Interviewer: The target is a DinB-like domain-containing protein from Cytophagales, and the site is a helical stretch with neighbouring loops.

Its sequence is: MQKLATASDLQARLQTVLDVVEREFATLTEEQLRWRPAPDRWSIVECLQHLNLAERFYIHNIQHKVDALALVQTNPVDQLLVSDLVGKAMLFVVDPQTRVRLPAPGVIYPRKAADLMPADVVRQFVDLQTLLSTQLNKAVYLDWNREKVMSLFGNWLKLRLGDAFRMLVAHTERHMNQAMRVKAEMDTFVT

The starting minibinder, 65 residues long, is: MTLEEVIKELEKFLESAPSNSPTARFARLMLELAKEAKESVSDSDYESALKFFEQRLRFILDNDQ

Co-folded model of the target and the binder:
């Protein structure tokens, strides 16, 4: 799996995510964004807030590393991406084929929908995914196998930059799919 | 529970698990990481590492096939 082809794929997938938000979520009322299909299932806004809480740490750490290391270059260097054990483990968890959730740490568990400000949550989501897209473009000039970022689990567990990008996009897509399923259920539950 | 006990539970699971199931592959990844963490994790990181591995062990045992 080549870095430049992977970066292009991840960018296209991020753009699809942002298009879904604009097309499907930006037109919804606050009540619709807060609507839960069941007491134990997240609303659309809770899915987005989970993504904001879970990913902002990684996205900001990537930004700091990329901005500190990436200089303007005319020709990005390609490379074969290699996941280490940490990367393989993290990618396994976000893989849609897994189907089972690990419990979220309390710091990334969304508050109840009634306590959320839906417009702020959606705006933060768009801002964070846009920032990730910007960092992805800048990062093509870096070594994605050598550079690492700290995980939510602490400095003892670091992700290779390539694995971090892949994990974030896959994790975003997992919960975007979840949010779209909620929207589909809401649309069939038309009042 | 300790990292040593987590390692023993993962080894026990893998002795009886189907060799190529998704859960067995994840358990092998966790076992390798737990062994590395046992040798390298600082005292200040130990509890965080233990929580990480305990949660994944619980997932593995609950999804045994």
């Amino acid at each position: 799996m080549q870095k430049l082809a992977t970066a292009s794929d991840l960018q296209a997938r991020l753009q699809t995510v942002l298009d879904v938000v604009e097309r499907e979520f930006a037109t919804l009322t606050e009540e619709q964004l807060r609507w839960r299909p069941a007491p134990d299932r997240w609303s659309i806004v809770e899915c987005l807030q989970h993504l904001n809480l879970a990913e902002r740490f990684y996205i900001h750490n990537i930004q700091h590393k990329v901005d500190a290391l990436a200089l303007v270059q005319t020709n990005p260097v390609d490379q074969l991406l290699v996941s280490d054990l940490v990367g393989k483990a993290m990618l396994f968890v976000v893989d849609p084929q897994t189907r089972v959730r690990l419990p979220a740490p309390g710091v990334i568990y969304p508050r109840k929908a009634a306590d959320l400000m839906p417009a702020d949550v959606v705006r933060q989501f768009v801002d964070l995914q846009t920032l990730l897209s910007t960092q992805l473009n800048k990062a093509v000039y870096l070594d994605w196998n050598r550079e690492k970022v700290m995980s939510l689990f602490g400095n003892w567990l670091k992700l290779r930059l390539g694995d971090a990008f892949r994990m974030l996009v896959a994790h975003t897509e997992r919960h975007m799919n979840q949010a779209m399923r909620v929207k589909a259920e809401m649309d069939t539950f038309v009042t | 529970m300790t990292l040593e006990e987590v390692i023993k539970e993962l080894e026990k699971f893998l002795e009886s698990a189907p060799s190529n199931s998704p859960t067995a592959r994840f358990a092998r990844l966790m076992l390798e990481l737990a062994k590395e963490a046992k040798e390298s994790v600082s005292d200040s990181d130990y509890e965080s590492a233990l929580k990480f591995f305990e949660q994944r062990l619980r997932f593995i045992l609950d999804n045994d096939q």

How do they meet?

Designer: The binder's second and third helices face the target's helix around L85 to V93 and its loops around L102 and W156. Every structure and binding outcome here comes from computation, not measurement.

Interviewer: Would E32→F/R56→V leave it binding any differently?

Designer: Yes, it is predicted to bind far more weakly than the start, our reference. Binder E32 lies against target L85, and R56 against target L102 and F153. The variant has no reliable placement, but valine may be too short to span those loops.

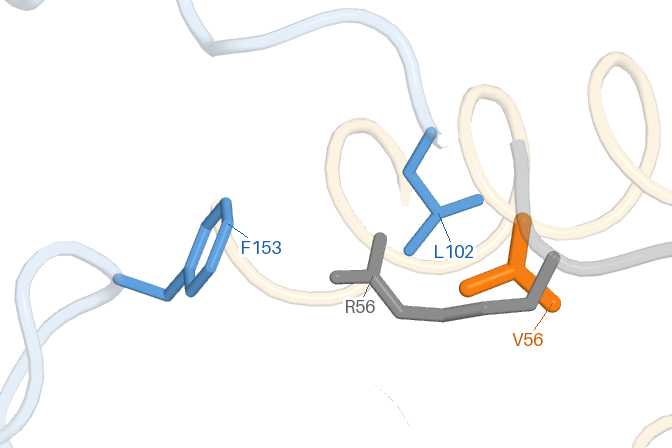
R56→V beside target L102 and F153, with the old side chain gray, the new one orange and target residues blue. In every panel, a dashed line is a polar contact in that particular model; the text counts only contacts that most of the models share.

Interviewer: How does binding shift, if at all, with E36→F/F53→N?

Designer: It shifts sharply downward in the prediction, with no dependable pose. Binder E36 only grazes target L85, while F53 rests on target W156. Polar asparagine may remove useful nonpolar packing, though either mutation could be responsible.

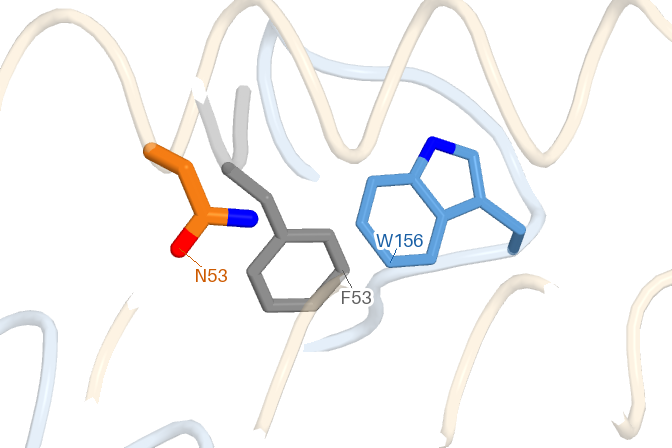
F53→N near target W156, with the variant laid onto the reference pose.

Interviewer: Would L33→M/A49→P/R56→I hurt the binder's grip?

Designer: Yes, predicted binding weakens greatly, and the docking becomes uncertain. Binder L33 normally meets target L85 and V86, and A49 meets target W156. Proline probably distorts the third helix, and isoleucine lacks arginine's reach.

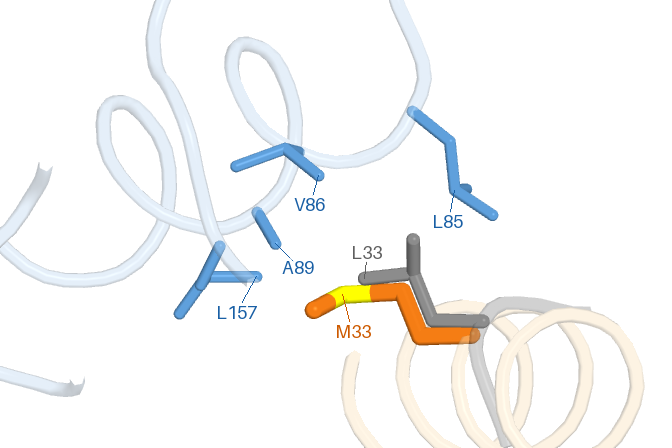
L33→M with target L85, V86, A89 and L157.

Interviewer: Does binding get worse or better with V41→I/R56→K?

Designer: Worse, the prediction says. In the binder's loop, isoleucine keeps valine's contact with target W156. Lysine, however, loses target L102 and hardly reaches F153, suggesting that positive charge alone cannot replace arginine's longer, flat-ended side chain.

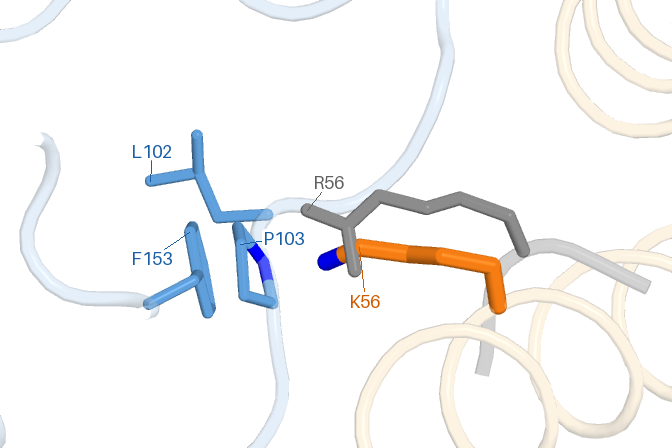
R56→K with target L102, P103 and F153.

Interviewer: Is F26→H/Q55→R likely to gain or lose affinity?

Designer: It is expected to lose a lot. Binder F26 covers target F92 and V93, whereas the more polar histidine keeps only F92. Binder R55 reaches target P105, but R56 leaves target F153. Thinner hydrophobic packing plausibly outweighs the new contact.

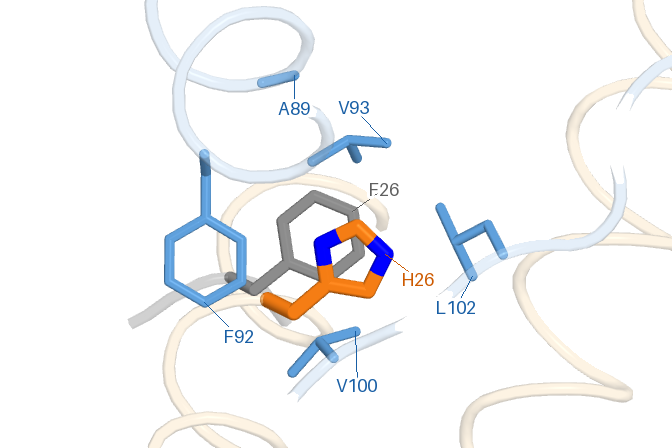
F26→H among target A89, F92, V93, V100 and L102.

Interviewer: Would D45→N/F52→I/R56→L bind any differently from the reference?

Designer: Yes, far more weakly as modelled, with no settled placement. Binder D45 touches target W156, and F52 nestles among target M90, F153, W156 and L157. Isoleucine may underfill that patch, but this step also replaces R56, so the causes are entangled.

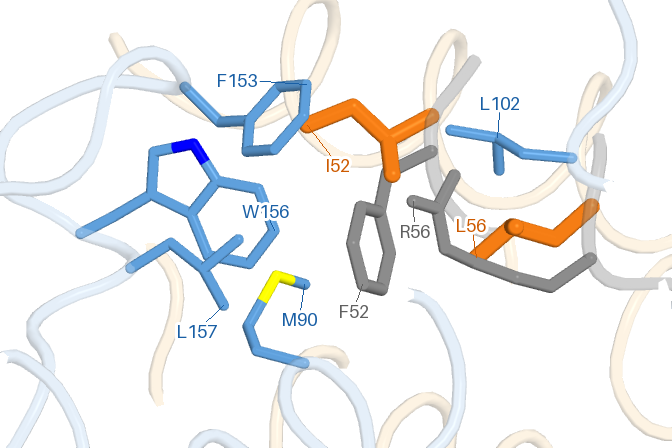
F52→I/R56→L with target M90, L102, F153, W156 and L157.

Interviewer: Which way, if any, does binding shift with E32→H/F59→K/N63→I?

Designer: Steeply downward, by prediction, and the pose is unresolved. Binder N63 has no consistent partner, but F59 lies on target V100 and L102. A charged lysine would probably suit those nonpolar side chains poorly.

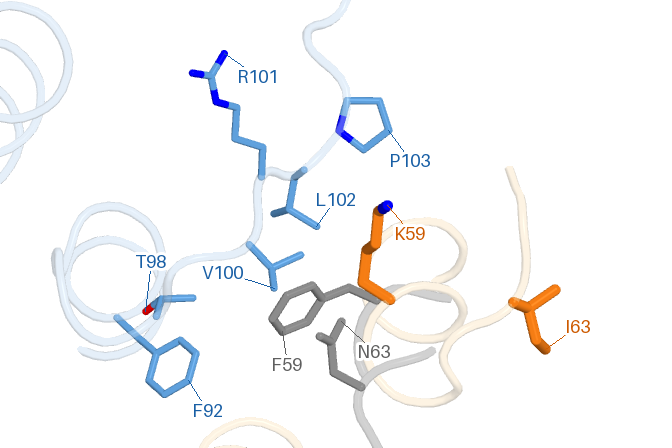
F59→K/N63→I overlaid on the reference pose, near target V100, R101, L102 and P103.

Interviewer: Would L33→P/A49→E hurt the grip?

Designer: Yes, it is expected to weaken severely, and no trustworthy complex emerges. Proline could break the second helix where it meets target L85 and V86, while glutamate would crowd a charge against target W156.

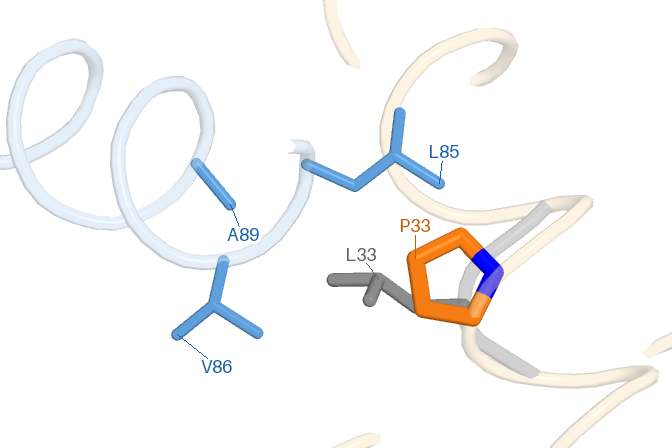
L33→P superimposed on the reference pose, beside target L85, V86 and A89.

Interviewer: Is binding worse or better with F26→E/L29→D/F59→Y?

Designer: Much worse, according to the prediction. Two acids replace the binder's hydrophobic contacts with target K88, F92 and V93, and burying them is probably costly. Without a credible pose, tyrosine's part is unclear.

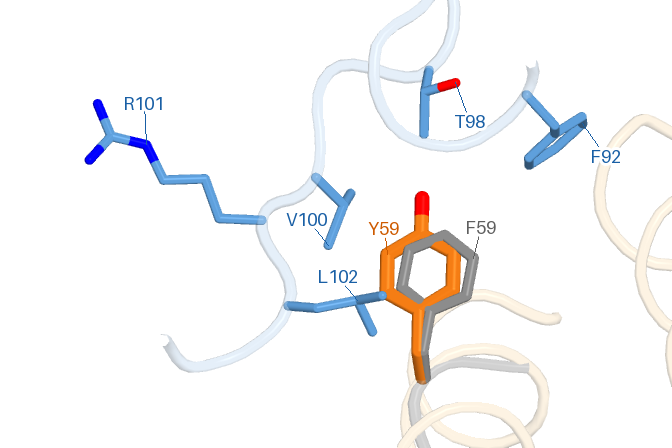
F59→Y laid onto the reference pose, near target V100, R101 and L102.

Interviewer: Assess whether P22→D/Q55→M is likely to gain or lose affinity.

Designer: It is predicted to gain, and becomes the reference. Binder P22 merely brushes target F92, whereas aspartate sits against target T98 and hydrogen-bonds to the backbone of R99. Binder M55 has no lasting contact where glutamine grazed target L102. That points to D22 anchoring the loop, although no variant separates the two mutations.

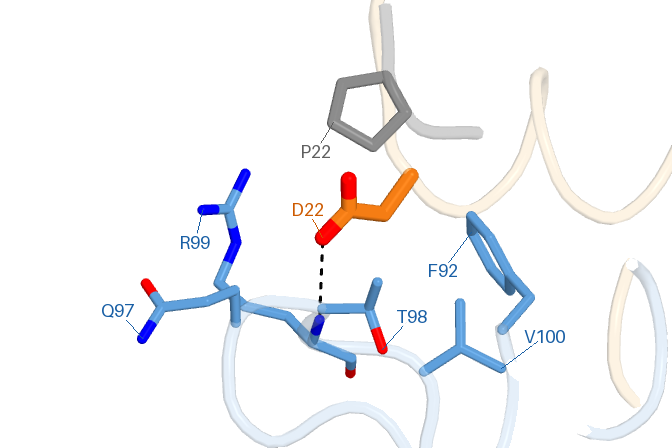
P22→D with target F92, Q97, T98, R99 and V100.

Interviewer: Would T23→I/L29→F/S48→Q bind any differently from this new reference?

Designer: Yes, more strongly in the prediction, so all three join the reference. Binder L29 touches target K88 and F92; the broader phenylalanine adds L85 and A89. Binder Q48 keeps serine's hydrogen bond to the target's F153 backbone and packs against that residue, but gives up a hydrogen bond to W156. Binder position 23 still only skims target V100. Wider packing may explain the gain, despite binder R56 slipping off target L102.

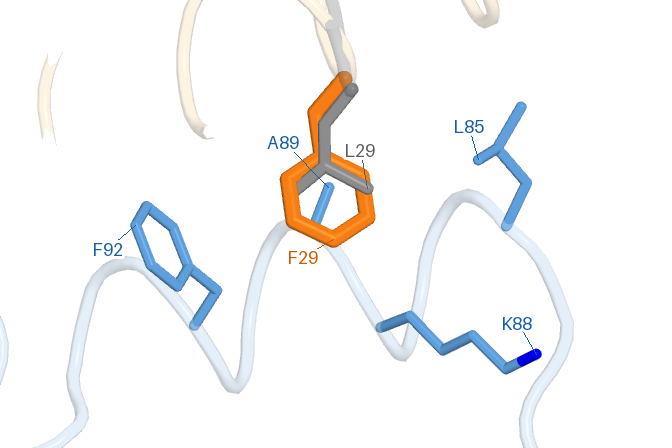
L29→F against target L85, K88, A89 and F92.

Interviewer: How does binding shift, if at all, with F26→M/L33→I/F59→Y?

Designer: Computed binding shifts far downward. Binder M26 and I33 keep their predecessors' partners. Y59 loses target V100 but hydrogen-bonds to the target's R101 backbone, and binder E36 leaves target L85. These contacts don't explain so large a drop.

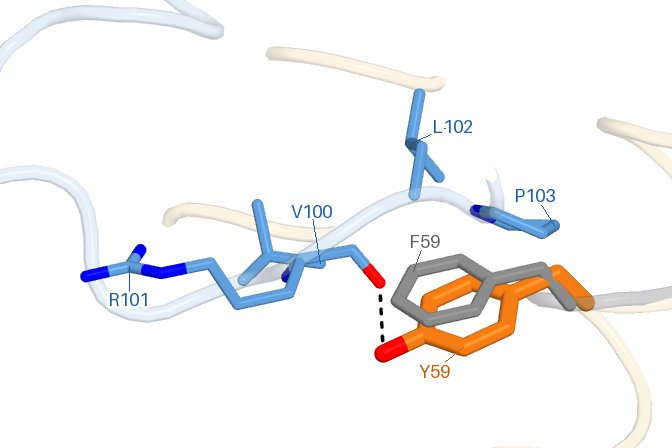
F59→Y with target V100, R101, L102 and P103.

Interviewer: Would L33→Y/F59→V hurt the binder's hold?

Designer: Yes, the modelled hold is much weaker, with no convincing pose. Tyrosine may be too bulky beside target L85 and V86, and valine too small to cover the target loop from V100 to P103.

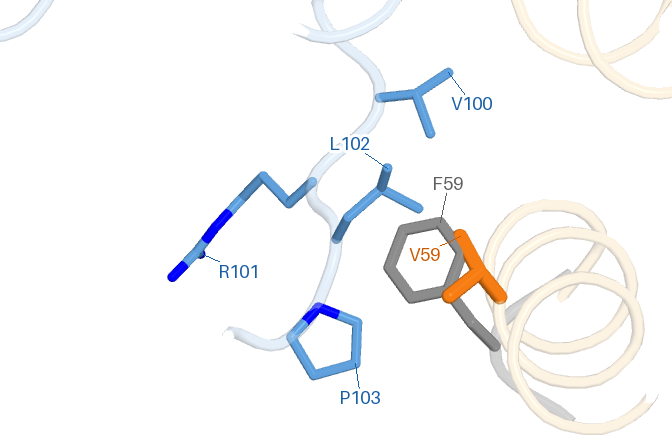
F59→V beside target V100, R101, L102 and P103.

Interviewer: Does F29→A/V41→A/F59→Q make binding worse or better?

Designer: Far worse, as predicted, and the placement is uncertain. The mutations strip nonpolar surface from binder positions facing the target's helix, W156 and the V100 loop, so several contacts probably suffer together.

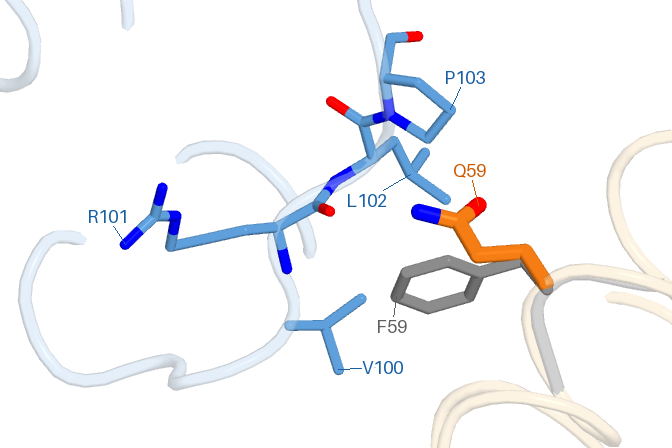
F59→Q placed on the reference pose, beside target V100, R101, L102 and P103.

Interviewer: Is E36→L/F52→W likely to gain or lose affinity?

Designer: A large loss is predicted. Leucine drops the contact binder E36 makes with target L85. Tryptophan keeps target F153, W156 and L157, but binder R56 loses F153, perhaps because the larger ring disturbs nearby packing.

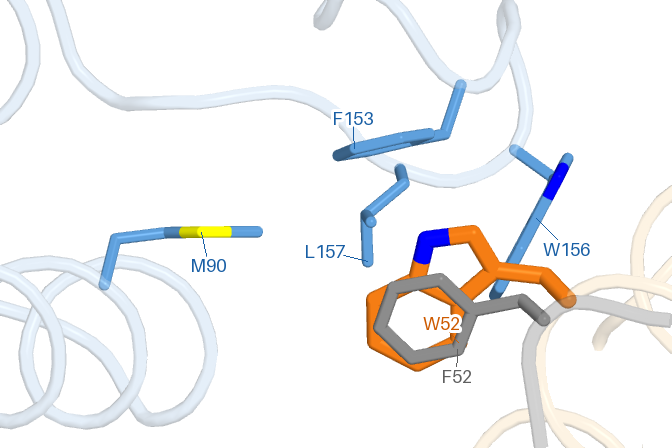
F52→W among target M90, F153, W156 and L157.

Interviewer: Would F26→M/F59→Y bind any differently from the reference?

Designer: Yes, more weakly by prediction. Binder M26 trades target V93 for V100, while Y59 bonds to the target's R101 backbone but loses V100 and L102. The hydrogen bond apparently cannot offset the altered packing. The drop is smaller than when L33→I accompanies this pair, suggesting that isoleucine's branching near the backbone carries its own cost.

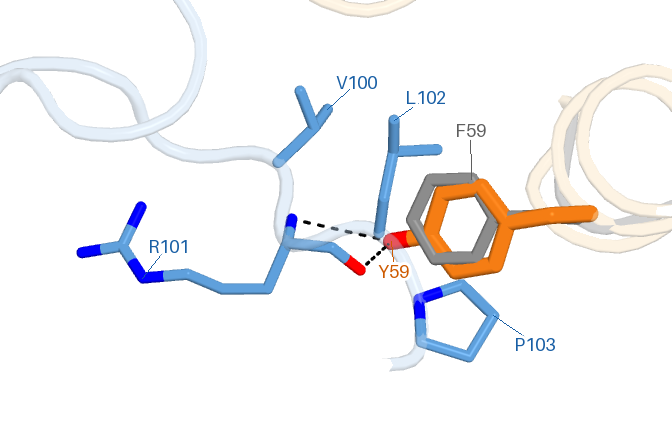
F59→Y alongside target V100, R101, L102 and P103.

Interviewer: Which design comes out best overall?

Designer: The one carrying P22→D/T23→I/L29→F/S48→Q/Q55→M, which is predicted to bind better than the start, with a confidently modelled interface.

Its sequence is: MTLEEVIKELEKFLESAPSNSDIARFARFMLELAKEAKESVSDSDYEQALKFFEMRLRFILDNDQ

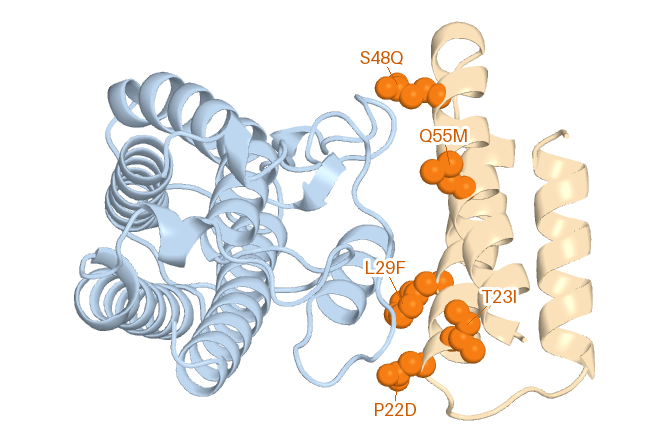
The whole final complex, with the target pale blue, the binder pale orange and side chains that differ from the start as orange spheres.

Interviewer: What does this target want from a binder?

Designer: The predictions favor broad nonpolar packing, edged with hydrogen bonds to the target's backbone. Binder F26, F29 and L33 cover the target helix from L85 to V93. Binder V41, A49, F52 and F53 surround target W156, the long R56 reaches target F153, and F59 lies along target V100 to P103. Polar D22 and Q48 on the binder bond to the backbones of target R99 and F153.

They disfavor helical prolines, charged or smaller residues at the nonpolar contacts, and replacements for R56. Even aromatic swaps at binder positions 52 and 59 appear only in designs predicted to be weaker. Since every step combines mutations, these preferences for individual positions remain inferences.